Researcher: The target is the GCN5-related N-acetyltransferase from Pedosphaera parvula: MIAAELRTRIEAFNERVVGALNTREIVLTVRDDAGNLIAGLTGEMFWNVLHVDVLWVDENHRDKNHGTELLKHAEHLAADQSCEAVYLSTFGFQAPGFYSKQGYNVIGDLPDVPKHSMRRWFWKRLPSPAV

The starting nanobody is: DVQLVESGGGLVNPGGSLRLSCAASGRILSGYPIGWFRQAPGKEREFVVAILGSITAHDAVSLEGRFTISRDNAKNTVYLQINSLRPEDTAVYYCASNLGKLPAWPDGGRESDYWGQGTLVTVSS

Predicted structure:
């Protein structure tokens, strides 16, 4: 109740200053011939940015470039919707090197979250769409 | 140029399933992005699902899992399997392509240059 009200109040202020949020979700999936989910990406676009929330690839399928292909398609979809950047975070115990290889730049780290790891934020500037 | 023809619509009970087909002629669609759209009576056309090579895209999480897209390159045909049909799925279903670009979102539908004429799905209440 109060948490939702507070969110509404700050969002109303933000809209007056920078325009409507107009959040658009994206969901990308890869399935095998039997219909089993083997990889997926979720995220949301708002203002001029894509936030990637989940990128998951089944353990037995990780050598097949699904993560790269999903991220690349999400970037293309975001650019087509006039997004200028993509951002995300990942943890050190996951695969942060993957995003560096995809051309993402580190914004910063939150050290020891979780203990003995870190949370790393990445971003990448998207090319302008062809006009 | 390409012509797209949808088929497979009909009257179905709630909870049932249908498979829609989008047959193409005039050009081979293998490898090109194909999207499915629907328009319910009195509503705007909305994006349902697209196939992007091996990737499927939805812009509504509630549609994920019930709508499965597949492609048969030998028949130059894309299919839409609709499961667990609900009365709110009643609509004319269209397939579309722009033949050379990754599909933008449906509201960027100006990028879909080729549209079929649609097939009606009616889910009884």
């Amino acid at each position: 109740m109060i948490a939702a009200e507070l969110r509404t109040r700050i969002e109303a202020f933000n809209e007056r200053v920078v325009g409507a949020l107009n959040t658009r979700e994206i969901v990308l999936t890869v399935r095998d011939d039997a219909g089993n989910l083997i990889a997926g990406l979720t995220g949301e676009m708002f203002w001029n940015v894509l936030h990637v929330d989940v990128l998951w690839v089944d353990e037995n399928h990780r050598d097949k470039n699904h993560g790269t292909e999903l991220l690349k398609h999400a970037e293309h979809l975001a650019a087509d919707q006039s997004c200028e950047a993509v951002y995300l975070s990942t943890f050190g115990f996951q695969a942060p090197g993957f995003y560096s290889k995809q051309g993402y730049n580190v914004i910063g780290d939150l050290p020891d979250v979780p203990k003995h790891s870190m949370r790393r934020w990445f971003w990448k500037r998207l090319p302008s769409p062809a006009v | 140029d390409v012509q797209l023809v949808e088929s497979g619509g009909g009257l179905v009970n709630p909870g049932g399933s249908l498979r829609l087909s989008c047959a193409a002629s005039g050009r081979i669609l293998s490898g090109y992005p194909i999207g499915w759209f629907r328009q319910a009576p009195g509503k705007e056309r909305e994006f349902v699902v697209a196939i992007l090579g091996s990737i499927t895209a939805h812009d509504a999480v509630s549609l994920e899992g019930r709508f499965t897209i597949s492609r048969d390159n030998a028949k130059n045909t894309v299919y839409l399997q609709i499961n667990s049909l609900r009365p709110e799925d009643t609509a004319v279903y269209y397939c579309a392509s722009n033949l050379g670009k990754l599909p933008a979102w449906p509201d960027g539908g100006r990028e879909s240059d080729y549209w079929g004429q649609g097939t009606l799905v009616t889910v009884s209440s």

Modeller: All structures and outcomes here are computed rather than measured, with each effect taken from a comparison of scores for predicted interfaces.

Researcher: Numbering each chain sequentially, the first round puts valine in place of Ser54, arginine in place of Thr56 and histidine in place of Asp59, all in the binder's CDR2. What happens?

Modeller: Ser54 grazes target Thr29 and Val30, Thr56 shares a backbone hydrogen bond with target Thr29, and Asp59 forms a salt bridge with target Arg24. The variant is far inferior by the score and has no reliable pose. Losing the charge pair may contribute, but the three effects cannot be separated.

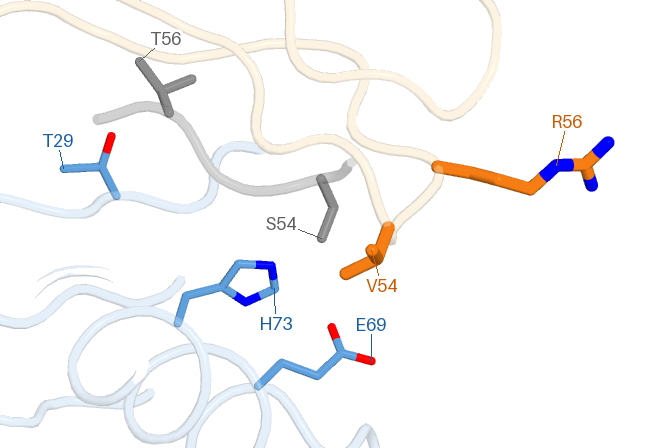
Arginine at 56 and valine at 54 are overlaid on the earlier pose near target Thr29, Glu69 and His73, with old side chains gray, new ones orange and target residues blue. Only one of the repeated predictions is pictured each time, with dashes for its possible hydrogen bonds; the text goes by what most predictions agree on, which may be fewer bonds.

Researcher: What about leucine in place of Ile55, tryptophan in place of Asp59 and, in CDR3, isoleucine in place of Ala104?

Modeller: Ile55 nestles among target Leu28, Glu69, Leu70 and His73, Asp59 pairs with target Arg24, and Ala104 skims target Gln81. By the score this is inferior to the start. Its placement is uncertain; reshaping position 55 and removing the salt bridge are both plausible causes.

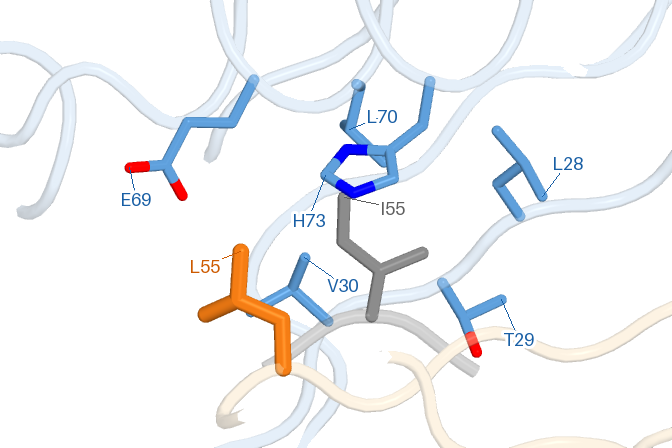
Leucine at 55 is overlaid on the earlier pose among target Leu28, Glu69, Leu70 and His73.

Researcher: And methionine in place of His58 alone?

Modeller: This CDR2 histidine pairs its backbone with that of target Val27. The result is inferior by the score, with no dependable pose. Methionine has the same backbone groups, so that contact does not explain the loss.

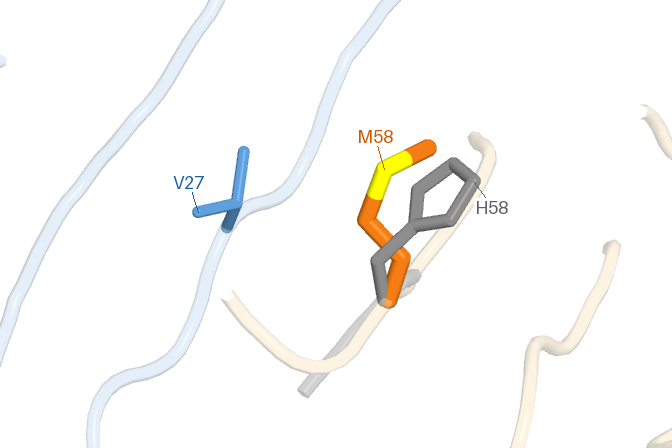
Methionine at 58 is shown with target Val27.

Researcher: How does tyrosine in place of Leu102 fare?

Modeller: Leu102, in CDR3, rests against target His73. Tyrosine is superior by the score and enters the working design. It lies against target His73 and His76 and hydrogen-bonds to His73, while binder His58 gains contact with target Thr29. The larger, polar ring probably suits this histidine-bearing helix.

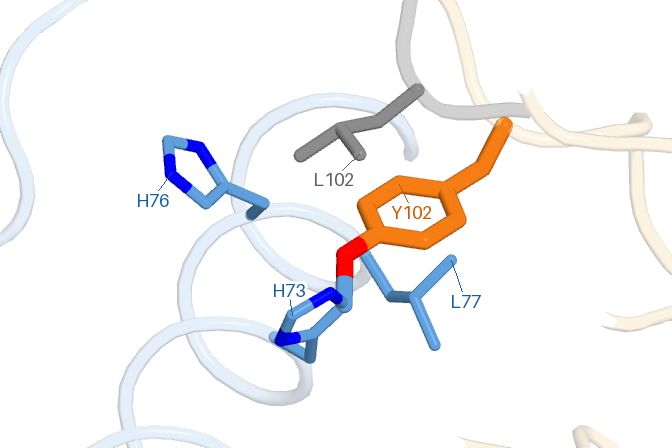
Tyrosine at 102 appears with target His73, His76 and Leu77.

Researcher: What does leucine in place of Ala57 do?

Modeller: Ala57, in CDR2, hardly reaches target Val27 and Leu28. The score rates leucine superior, so it is carried forward. It meets target Leu28 and Leu77, and likely fills hydrophobic space between strand and helix that a methyl group leaves open.

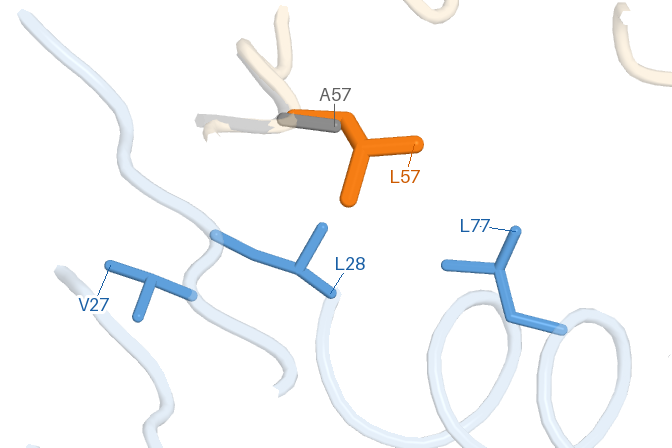
Leucine at 57 is shown with target Val27, Leu28 and Leu77.

Researcher: Next come isoleucine in place of the binder's Leu29, valine in place of Pro106 and phenylalanine in place of Asp107.

Modeller: Leu29, in CDR1, has no consistent target contact. In CDR3, Pro106 leans on target Arg24 and Gln81, and Asp107 forms a salt bridge with that arginine. The combination is inferior by the score. Phe107 reaches target Arg24, Ile26, Met45 and Gln81, but Ile29 and Val106 make no lasting contact, and binder Trp105 loses target Ile26 and Leu77. Removing proline may loosen the loop, though this round does not isolate it.

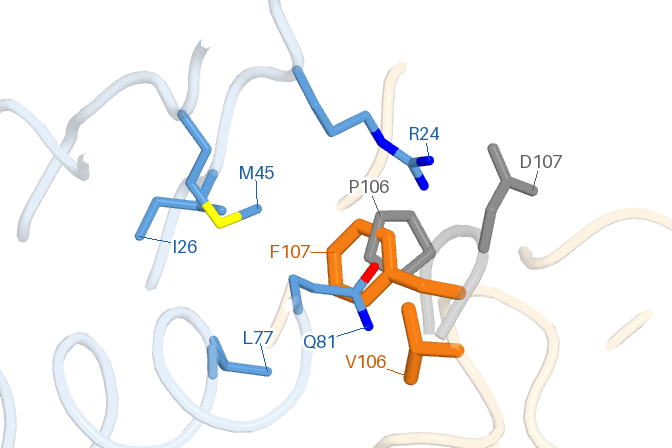
Phenylalanine at 107 and valine at 106 appear with target Arg24, Ile26, Met45 and Gln81.

Researcher: Suppose there is leucine in place of Ile55, tyrosine in place of Leu57 and tyrosine in place of Asp107?

Modeller: Ile55 now touches target Leu28, Val30, Glu69, Leu70 and His73; Leu57 meets target Leu28 and Leu77; Asp107 pairs with target Arg24. This proves far inferior by the score. No trustworthy pose emerges, perhaps because two residues covering the same hydrophobic patch change shape together.

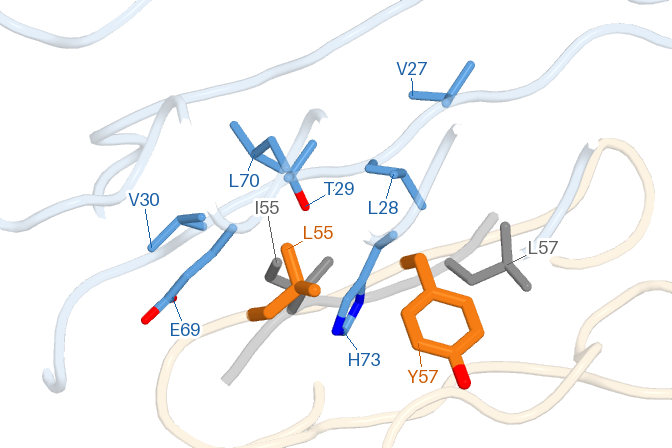
Leucine at 55 and tyrosine at 57 are shown with target Leu28, Val30, Leu70 and His73.

Researcher: And methionine in place of Ile55, asparagine in place of Thr56 and serine in place of Pro106?

Modeller: Ile55 occupies that patch around target Leu28, Thr56 bonds to the backbone of target Thr29, and Pro106 touches target Arg24 and Gln81. By the score, the variant is far inferior and cannot be placed reliably. Isoleucine and threonine are beta-branched and favor extended backbones, so replacing both might unsettle the strand pairing, although the proline is also gone.

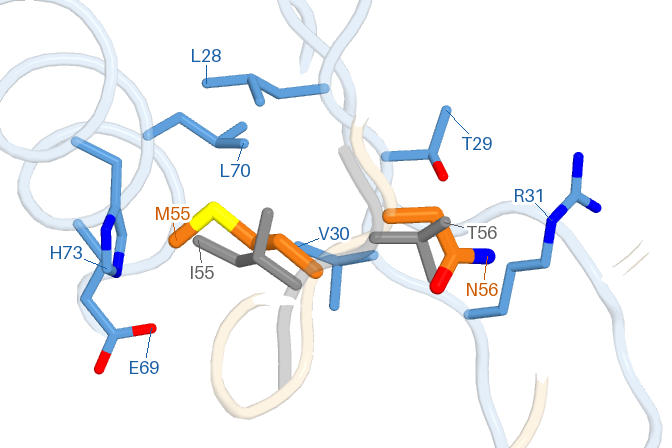
Methionine at 55 and asparagine at 56 appear with target Leu28, Thr29, Val30 and His73.

Researcher: What comes of asparagine in place of Ser54?

Modeller: Ser54 only brushes target Thr29 and Val30. The score is essentially unchanged, and serine stays. Asparagine brushes the same pair plus target His66, apparently too lightly to matter.

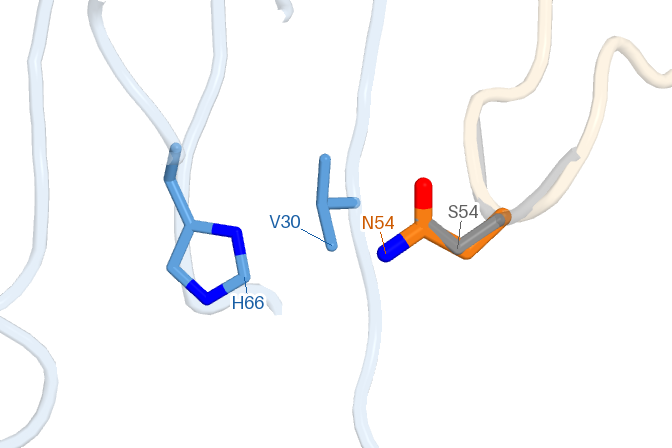
Asparagine at 54 is shown with target Val30 and His66.

Researcher: How about glutamate in place of Gly108?

Modeller: This CDR3 glycine has no persistent contact with the target. Glutamate comes out inferior by the score. It finds no partner either, and binder Trp105 loses target Ile26. The effect may be indirect, since glycine permits loop conformations that other residues resist.

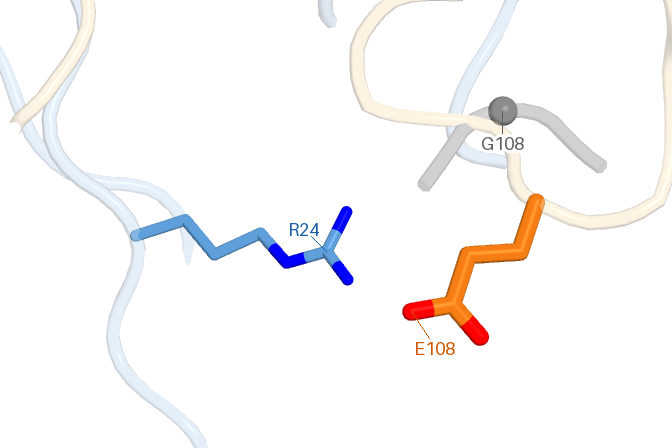
Glutamate at 108 appears with target Arg24, with the old binder overlaid on the new pose.

Researcher: This round has serine in place of Thr56, glycine in place of Tyr102 and valine in place of Pro106.

Modeller: Thr56 pairs with the backbone of target Thr29. Tyr102 hydrogen-bonds to target His73 and lies against it, His76 and Leu77, while Pro106 touches target Arg24 and Gln81. The score marks the variant far inferior. Ser56 keeps the backbone bond, but Gly102 merely grazes target Asp80, and Val106 only skims proline's former partners. Lost CDR3 packing is the likeliest explanation.

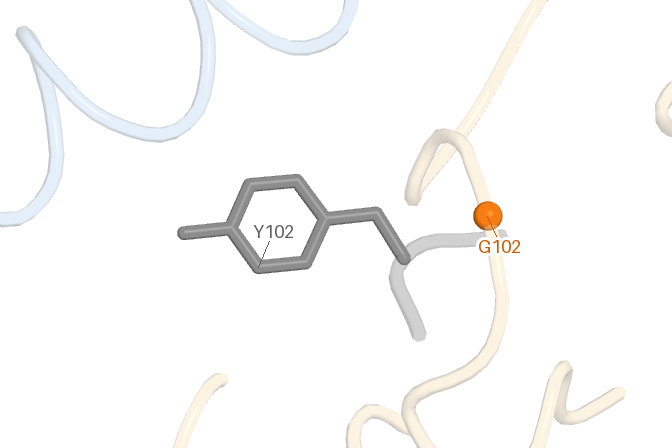
Glycine at 102 is shown with the old binder overlaid on the new pose.

Researcher: And tryptophan in place of Tyr102?

Modeller: Tyr102 has those same contacts with target His73, His76 and Leu77. The two are about level by the score, so tyrosine remains. Tryptophan keeps the His73 hydrogen bond but packs only against Leu77; binder Ile55 loses target Glu69, and binder Trp105 loses target Ile26. The thinner contacts do not explain why the score holds.

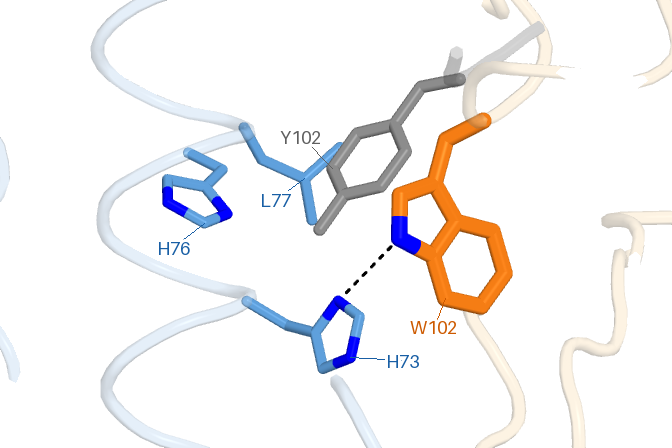
Tryptophan at 102 appears with target His73, His76 and Leu77.

Researcher: What about asparagine in place of Ser54, phenylalanine in place of Pro103 and phenylalanine in place of Asp107?

Modeller: Ser54 grazes target Thr29 and Val30, Pro103 in CDR3 has no regular partner, and Asp107 pairs with target Arg24. This set is superior by the score, and all three join the working design. Asn54 meets target Val30, Phe103 meets target Leu28 and Leu77, and Phe107 spreads across target Arg24, Ile26, Met45, Leu77 and Gln81. Binder Ile55 loses target Glu69 and Leu70, and Tyr102 loses its hydrogen bond. Since Asn54 alone is neutral, the rings probably supply the gain by burying hydrophobic surface, though neither is tested alone.

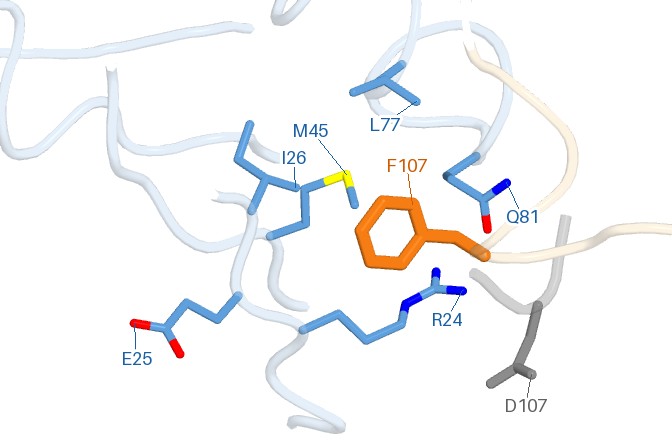
Phenylalanine at 107 is shown with target Arg24, Ile26, Met45, Leu77 and Gln81.

Researcher: What does glycine in place of Ile55 do?

Modeller: Ile55 at this point contacts target Leu28 and His73. Glycine is far inferior by the score, leaving no credible pose. It presumably removes a hydrophobic anchor and makes the CDR2 backbone more flexible.

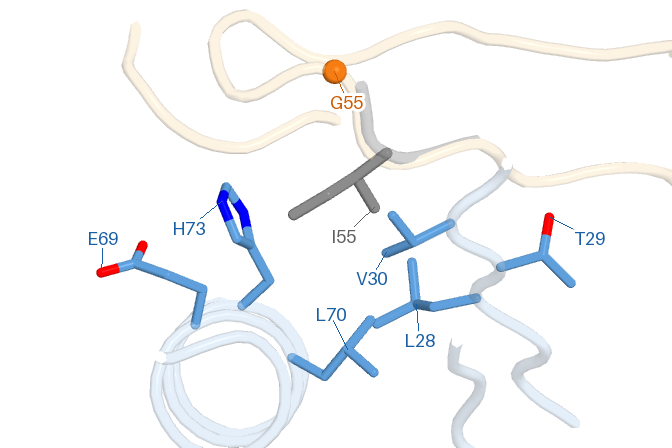
Glycine at 55 is overlaid on the earlier pose near target Leu28, Val30, Leu70 and His73.

Researcher: And alanine in place of Thr56, tyrosine in place of His58 and proline in place of Tyr102?

Modeller: Thr56 and His58 pair with the backbones of target Thr29 and Val27, respectively. His58 also lies against both and hydrogen-bonds to Thr29, while Tyr102 rests on target His73 and His76. By the score the variant is superior, and it becomes the working design. Both backbone bonds survive, and Tyr58 keeps the packing without the extra hydrogen bond. Pro102 scarcely reaches target His73, which binder Leu52 and Ile55 also leave. Ile55 regains target Glu69, and Asn54 trades target Val30 for hydrogen bonds to the backbone of target Arg31. Longer strand pairing may explain the gain, but no single substitution can be credited.

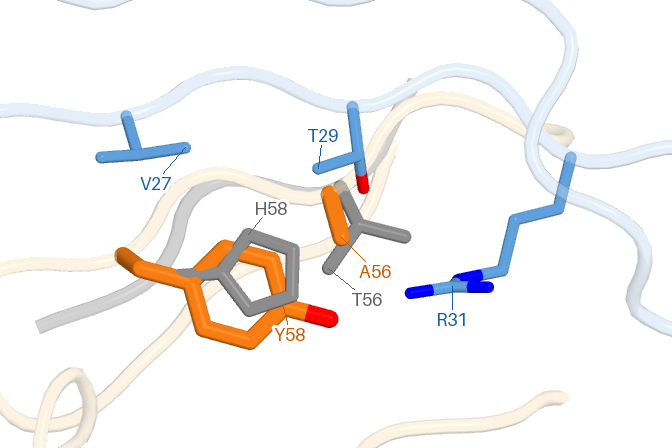
Tyrosine at 58 and alanine at 56 appear with target Val27, Thr29 and Arg31.

Researcher: How does tyrosine in place of Phe107 compare?

Modeller: Phe107 covers target Arg24, Ile26, Met45, Leu77 and Gln81, and its backbone hydrogen-bonds to that arginine. The score shows no real difference, so phenylalanine stays. Tyrosine loses the arginine but keeps the rest, suggesting that the shared ring matters most.

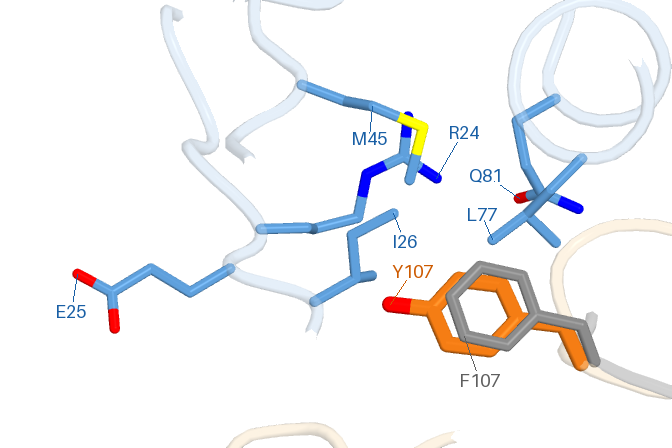
Tyrosine at 107 is shown with target Arg24, Ile26, Met45, Leu77 and Gln81.

Researcher: Which design is best overall?

Modeller: The one carrying Asn54, Ala56, Leu57, Tyr58, Pro102, Phe103 and Phe107. It is far superior to the start by the score, and its interface is predicted with confidence: DVQLVESGGGLVNPGGSLRLSCAASGRILSGYPIGWFRQAPGKEREFVVAILGNIALYDAVSLEGRFTISRDNAKNTVYLQINSLRPEDTAVYYCASNLGKPFAWPFGGRESDYWGQGTLVTVSS

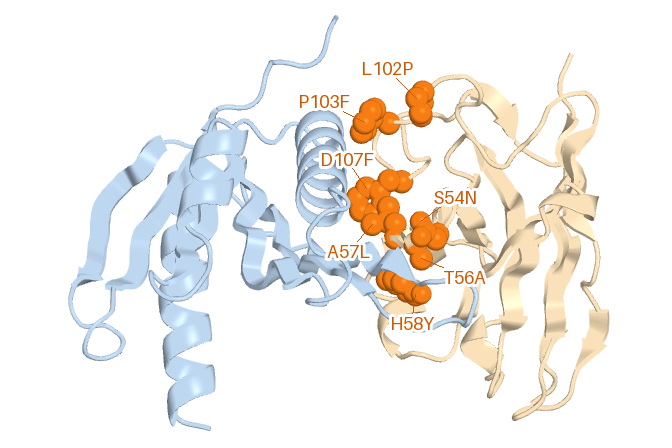
The final complex shows the target in pale blue and the binder in pale orange, with side chains that differ from the start as orange spheres.

Researcher: What does this target want from a binder?

Modeller: The predictions favor a CDR2 that pairs with the target's strand, joining the backbones of binder positions 54, 56 and 58 to target Arg31, Thr29 and Val27. A small residue suffices at 56, and rings fare better than methionine at 58. Branched hydrophobic side chains, Ile55 and Leu57, cover target Leu28, while Asp59 supplies a negative charge for target Arg24.

In CDR3 they favor aromatic residues. Phe103 ends up against target His73 and His76, Trp105 against target Leu28, His73 and Leu77, and Phe107 across the patch around target Ile26 and Met45. Alongside them, the backbone of Gly108 bonds to target Gln81, and Arg110 pairs with target Asp80.

The clearest things to avoid are glycine at 55, methionine at 58 and glutamate at 108. Other replacements of Ile55, and any of Asp59 or Pro106, appear only in inferior combinations, so the predictions favor keeping those residues, with less certainty about each one's share.